Researcher: The site on this Streptomyces SAV-6107-like HEPN domain-containing protein is mostly helical, with leucines, alanines and glycines lying among charged side chains. How does a nanobody cover the greasy parts while accommodating the charges?

Target: MRAEAPVHRWPDVGRMVDWRSADALVLTADSVLNRAVEAPPARELVEERSRRLRRGLGEWCEVFAGATHPGARALVRAGRRRVSRPEGGGGEENAWLVLRQVAALVRGFHDLAVRLRGHEGAESP

Starting nanobody: EVQLVESGGGLVQPGGSLRLSCAASGFTFSDSHMAWFRQAPGKEREGVSGIMILVGVTYYADSVKGRFTISSDNAKNTVYLQMNSLRPEDTAVYYCARGRSPGAVLLYPDDYDYWGKGTLVTVSS

Predicted complex (target, then binder):
Amino acid sequence: MRAEAPVHRWPDVGRMVDWRSADALVLTADSVLNRAVEAPPARELVEERSRRLRRGLGEWCEVFAGATHPGARALVRAGRRRVSRPEGGGGEENAWLVLRQVAALVRGFHDLAVRLRGHEGAESP
Amino acid sequence: EVQLVESGGGLVQPGGSLRLSCAASGFTFSDSHMAWFRQAPGKEREGVSGIMILVGVTYYADSVKGRFTISSDNAKNTVYLQMNSLRPEDTAVYYCARGRSPGAVLLYPDDYDYWGKGTLVTVSS
Repeated sequence: MRAEAPVHRWPDVGRMVDWRSADALVLTADSVLNRAVEAPPARELVEERSRRLRRGLGEWCEVFAGATHPGARALVRAGRRRVSRPEGGGGEENAWLVLRQVAALVRGFHDLAVRLRGHEGAESP
Repeated sequence: EVQLVESGGGLVQPGGSLRLSCAASGFTFSDSHMAWFRQAPGKEREGVSGIMILVGVTYYADSVKGRFTISSDNAKNTVYLQMNSLRPEDTAVYYCARGRSPGAVLLYPDDYDYWGKGTLVTVSS
């Protein structure tokens, strides 16, 4: 119950998110982000994790598509750019960098959603 | 031994501009969430702007959107805040902060674990 800042629209994440799947996906994101940047995993693993994390990122962008908070809108814009990015060009180093960026966005949406879940039915910023 | 050192504060007339810098050391800059906060005398510290360095996602408090621009120079481990169209109500000590949680897009001070000493900005005729 807060005095009034601008009212922002948020998704009902307690209802909209499959939390078992979201929690599992963020563990994958963390495994990417915790790995040393200069030591990419094997190409097949990069490709497999990229496929899974991009699909999850797209789902997060849909969950937050109607949010009006500027931070949430920035995450959605950045996520949509990465979900729709053409394959090819840039080689293995670029694919590893892009995978790390996708993982960071998945973690970003997950952390935001966890915070909103904790504030369900009370107050939101 | 994390260090954040702000500079660029000063006295400026309404409508003027300033550029703040935050030189960072002691942590992996590329994986960080960096932000500017401000605190006027007698008021609560408030979020101004933030950046997720790895993905280049930027966000702003409503009160500064369109007037302030956050950016980074990753080679120099430095974050900037370009402040244009300054108003007397922008008068405050400005703090650079570092966090690891993407819930940080909400610009809550508790999401930031390291803070600079601040640089004073005074906007007065």

Modeller: We can follow that through swaps chosen by a script, each variant compared with the baseline, the best design so far. All structures and binding effects here come from prediction, with no laboratory measurement behind them. Residues are numbered sequentially along each chain, without an antibody numbering scheme.

Researcher: Take S101R/L106R in CDR3. The binder's Ser101 grazes target Asp111, while its Leu106 rests against target Trp10, His69, Leu112 and Arg115.

Modeller: Predicted affinity is far lower, and no reliable pose emerges. An arginine at 106 would put positive charge beside the target's Leu112 and Arg115, a plausible problem, but the two swaps can't be separated.

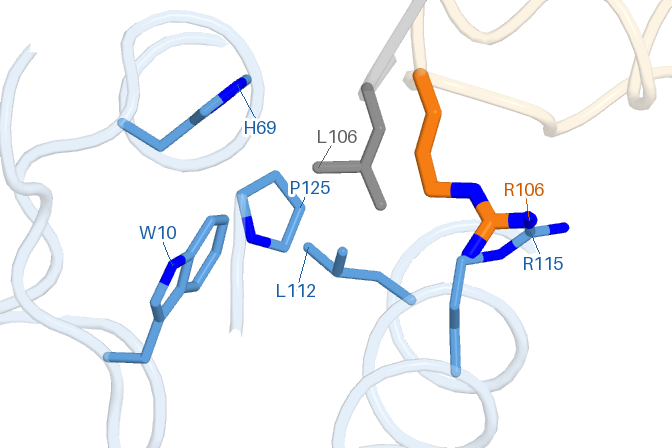
L106R overlaid on the baseline pose near target Trp10, His69, Leu112 and Arg115, with the old side chain gray, the new one orange and target residues blue. Dashes in these pictures mark polar contacts in a single prediction; the text counts only contacts that most of the models share.

Researcher: What about Y59S in CDR2, where the tyrosine lies against target Gly71?

Modeller: Predicted binding is essentially unchanged, so the baseline stays. Serine only brushes Gly71. Binder Val57 picks up target Leu75, while binder Val55 loses its backbone hydrogen bond to target Arg82. The ring seems dispensable in this design.

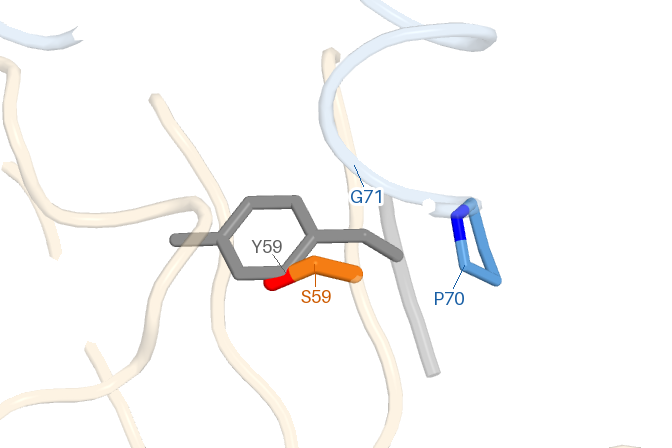
Y59S beside target Pro70 and Gly71.

Researcher: Nearby in CDR2, Val57 sits on target Ala74. What does V57W do?

Modeller: It is predicted to impair binding severely, leaving no trustworthy pose. Valine lies close against the helix, and there may simply be no room for an indole ring.

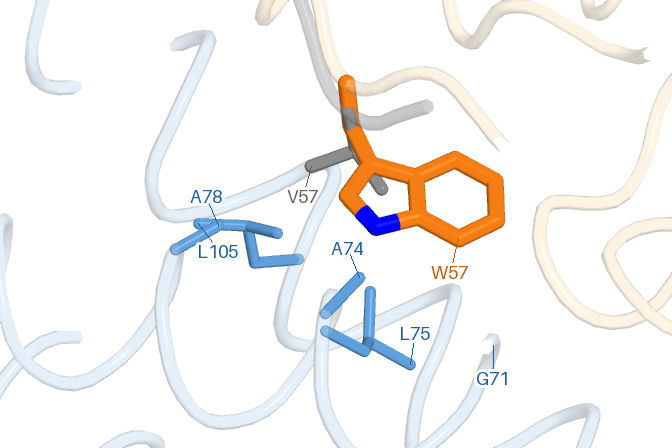
V57W with target Gly71, Ala74, Leu75, Ala78 and Leu105.

Researcher: The binder's own Asp111, in CDR3, forms a salt bridge with target Arg115. How does D111R fare?

Modeller: Predicted affinity is lower. The arginine pairs with the target's Asp111 but also comes near the positive charge of target Arg107, and the Val55 hydrogen bond disappears. The new pairing apparently can't make up for that repulsion and the lost bridge to Arg115.

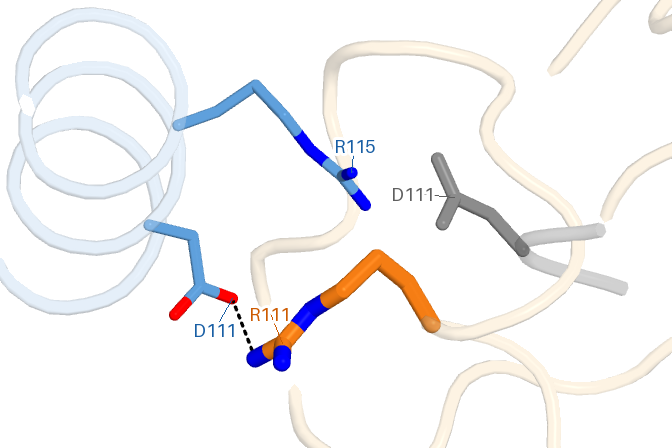
Binder swap D111R with the target's Asp111 and Arg115.

Researcher: And V105R? That CDR3 valine nestles against target Gly71, Leu75 and Leu112.

Modeller: This swap is predicted to impair binding greatly, and the complex has no dependable pose. The likely reason is that a charged group would have to shed water to enter a nonpolar patch.

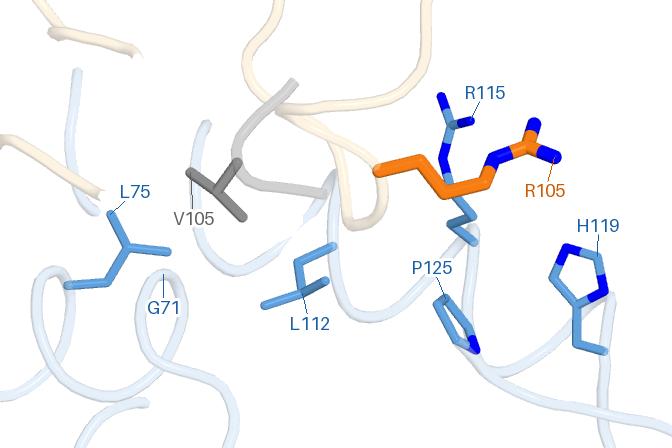
V105R overlaid on the baseline pose near target Gly71, Leu75, Leu112 and Arg115.

Researcher: Consider S101V/V105A, replacing the serine at the edge of target Asp111 and that same valine.

Modeller: The variant has lower predicted affinity. Val101 still only skims target Asp111, while Ala105 keeps Gly71 but reaches neither leucine. The Val55 hydrogen bond goes too. Underfilling the patch could explain it, though S101V may contribute.

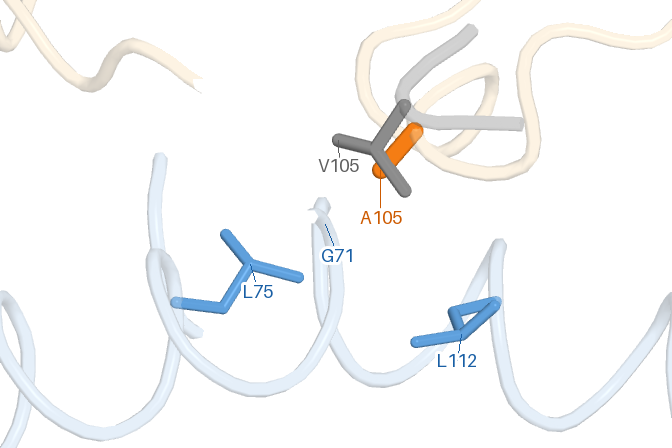
V105A with target Gly71, Leu75 and Leu112.

Researcher: What happens with V105M alone, again replacing the valine on target Gly71, Leu75 and Leu112?

Modeller: Predicted affinity is higher, and Met105 enters the baseline. It lies against Gly71 and Leu75 but no longer Leu112, so the contacts alone don't explain the gain. Perhaps a flexible, unbranched nonpolar chain fits this surface more comfortably.

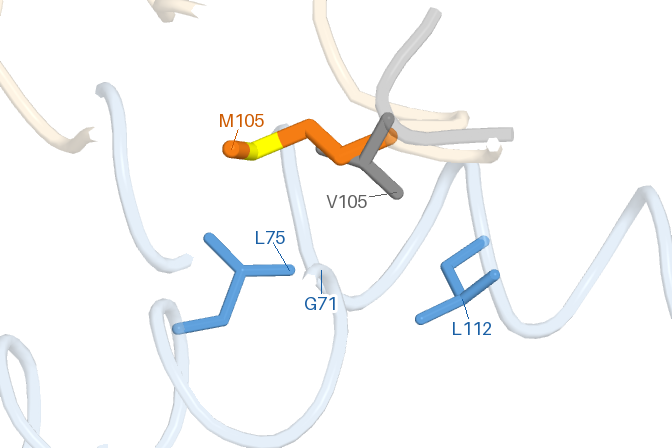
V105M with target Gly71, Leu75 and Leu112.

Researcher: Now H33S/D110E. Neither the binder's His33 in CDR1 nor its Asp110 in CDR3 has a lasting contact with the target.

Modeller: The pair is predicted to improve binding, and both swaps are carried forward. Ser33 stays out of steady contact, but Glu110 forms a salt bridge with target Arg115, presumably because it reaches one methylene farther. In CDR2, Met52 gains target Leu105, and Tyr59 now touches and hydrogen-bonds to target His69. The bridge is an appealing explanation, but Ser33 could be helping the loops settle.

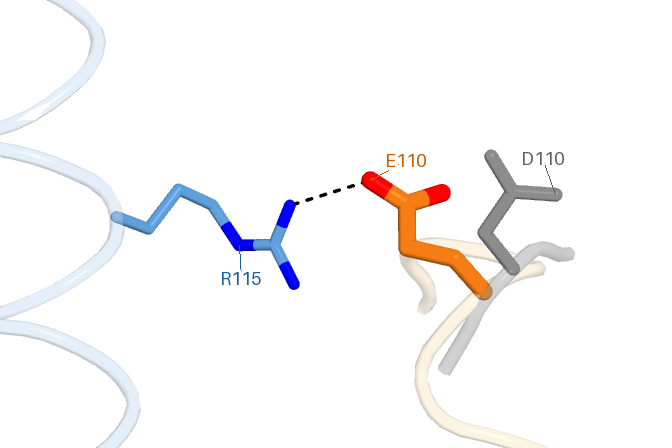
D110E with target Arg115, the earlier binder overlaid on the new pose.

Researcher: How about D31P/M52L? Asp31 in CDR1 pairs with target Arg100, and Met52 in CDR2 covers target Ala104 and Leu105.

Modeller: Here predicted affinity is lower. Pro31 just grazes target Leu33, and Leu52 just grazes target Leu75. Despite some new contacts elsewhere, binder Leu54 and Tyr59 lose their hydrogen bonds to target Gln101 and His69. Leucine may lack methionine's reach, or proline may distort CDR1.

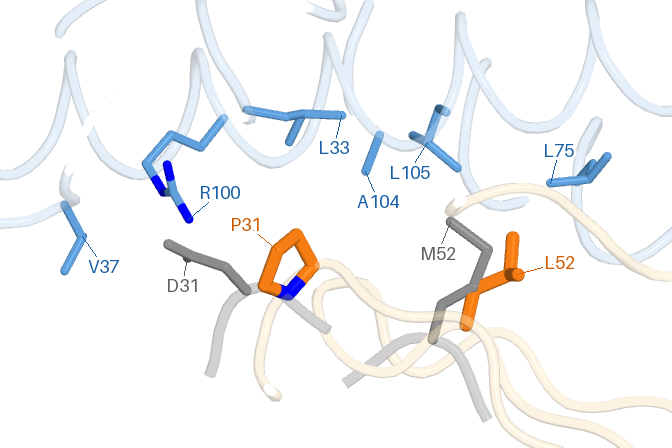
M52L and D31P with target Leu33, Arg100, Ala104 and Leu105.

Researcher: Suppose only that Arg100 partner changes, through D31T.

Modeller: Predicted affinity holds about level, and the baseline keeps Asp31. Threonine lightly touches target Leu33 and Arg100, and the pose shifts. Met52's packing and the Leu54 hydrogen bond are lost, while CDR3 gains contacts with target Trp10, Arg107 and Asp111. The Arg100 bridge therefore looks replaceable, perhaps because those gains compensate.

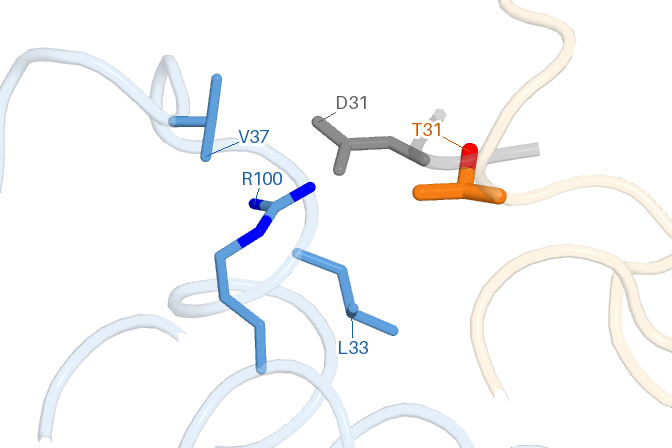
D31T with target Leu33, Val37 and Arg100.

Researcher: Leu54 in CDR2 leans on target Arg100 and Gln101, with a backbone hydrogen bond to Gln101. What comes of L54Y?

Modeller: Predicted affinity is much lower. The pose shifts, with the tyrosine against target Ala104 instead. CDR3 gains some contacts, but the Asp31 bridge and Met52's packing vanish. D31T tolerates similar losses, which suggests the ring itself fits poorly where leucine sits.

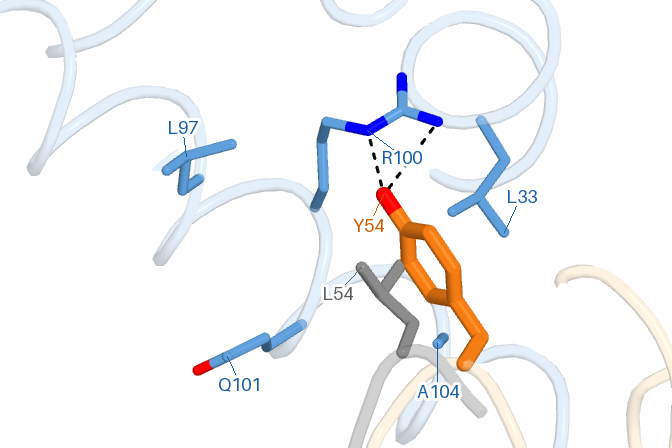
L54Y with target Leu33, Leu97, Arg100, Gln101 and Ala104.

Researcher: Then D31Y/V57L, replacing the aspartate paired with target Arg100 and the valine on target Ala74?

Modeller: Together they are predicted to impair binding. Tyr31 scarcely meets target Leu33. Leu57 reaches both Ala74 and Leu75, yet binder Leu54 loses target Gln101 and Met52 loses target Leu105. Extra bulk at 57 may nudge CDR2 out of place, which would fit the tryptophan result, but Tyr31 could also be responsible.

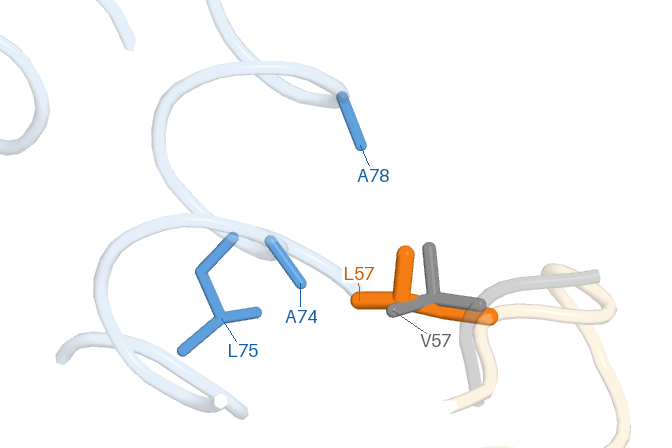
V57L with target Ala74, Leu75 and Ala78.

Researcher: In CDR3, Tyr108 lies along target Arg115, and binder Asp111 bridges to it. What about Y108F/D111N?

Modeller: These modest chemical changes give far lower predicted affinity. Phe108 stays on Arg115 and adds target Pro125, whereas Asn111 has no persistent contact. I suspect the missing negative charge, in keeping with D111R, although the tyrosine hydroxyl goes at the same time.

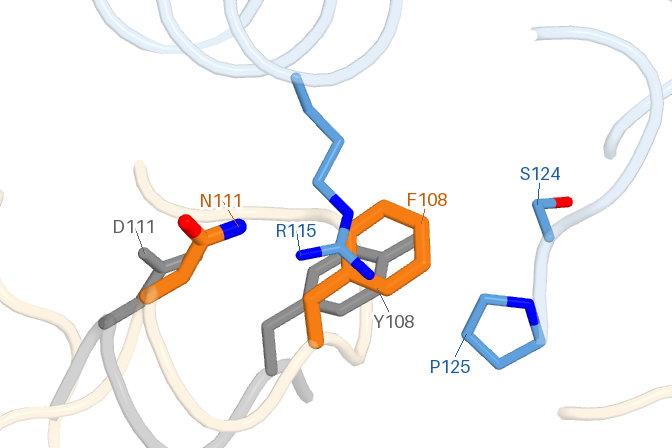
Y108F and D111N with target Arg115, Ser124 and Pro125.

Researcher: And G56D/T58P in CDR2? Gly56 makes no regular contact, and Thr58 only skirts target Ala74.

Modeller: That variant is predicted to impair binding. Asp56 finds no partner and Pro58 remains marginal. Binder Tyr59 loses target His69 and binder Ser101 stops leaning on target Arg107, though other CDR3 contacts appear. Removing glycine and adding proline both restrict the backbone, so altered loop shape is a reasonable guess.

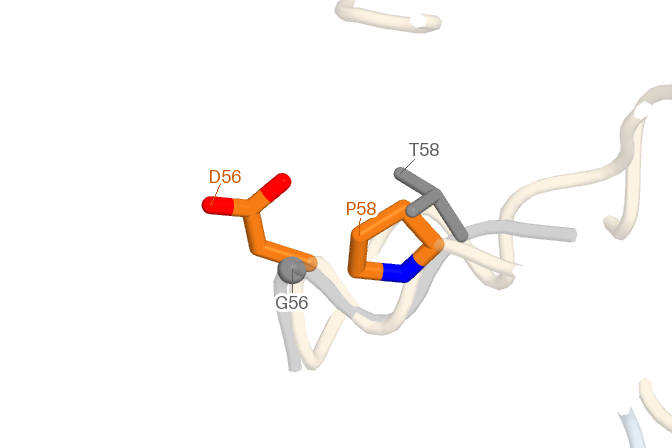
T58P and G56D, with no target residue near enough to be drawn.

Researcher: Take Y59Q/Y108K. Tyr59 in CDR2 spans target His69, Pro70 and Gly71, hydrogen-bonding to His69, while Tyr108 in CDR3 rests on target Arg115.

Modeller: Predicted affinity is sharply lower. Gln59 touches Gly71 and hydrogen-bonds to its backbone, but Lys108 hardly reaches Arg115. Met52's packing and the Leu54 hydrogen bond also go. Replacing a ring with a positive charge beside arginine seems the likelier cause, given that Y59S is tolerated. That result predates the His69 contact, however, so Y59Q may matter too.

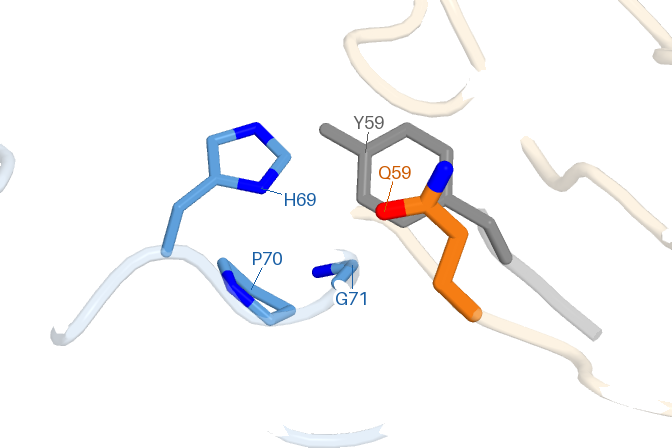
Y59Q with target His69, Pro70 and Gly71.

Researcher: Which design comes out best overall?

Modeller: The one carrying H33S/V105M/D110E. Its predicted affinity is far higher than the starting design's, and its interface is modelled with confidence.

Final nanobody: EVQLVESGGGLVQPGGSLRLSCAASGFTFSDSSMAWFRQAPGKEREGVSGIMILVGVTYYADSVKGRFTISSDNAKNTVYLQMNSLRPEDTAVYYCARGRSPGAMLLYPEDYDYWGKGTLVTVSS

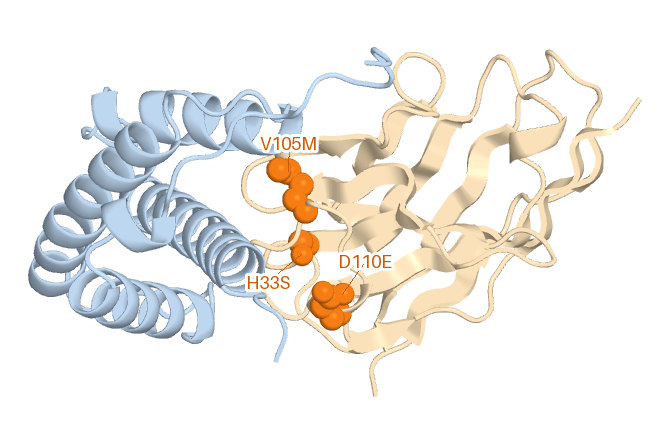
The final complex, with the target pale blue, the binder pale orange and the side chains that differ from the start as orange spheres.

Researcher: So what does this target want from a binder?

Modeller: The predictions favor nonpolar CDR3 side chains over the target's Gly71, Leu75 and Leu112, with methionine at binder position 105 and leucine at 106. Around target Arg115 they favor the binder's acidic Glu110 and Asp111, together with the ring of Tyr108.

In CDR2 they favor keeping moderate-sized nonpolar residues: Met52 on target Ala104 and Leu105, Leu54 and Val55 around target Gln101, and Val57 on target Ala74. Binder position 31 accepts threonine, and 59 accepts serine, at least in the starting design.

They disfavor large rings at binder positions 54 and 57, and arginine at 105 or 111. With less certainty, since the evidence comes from paired swaps, they also argue against positive charge at 106 or 108, neutralizing 111, and stiffening the CDR2 backbone.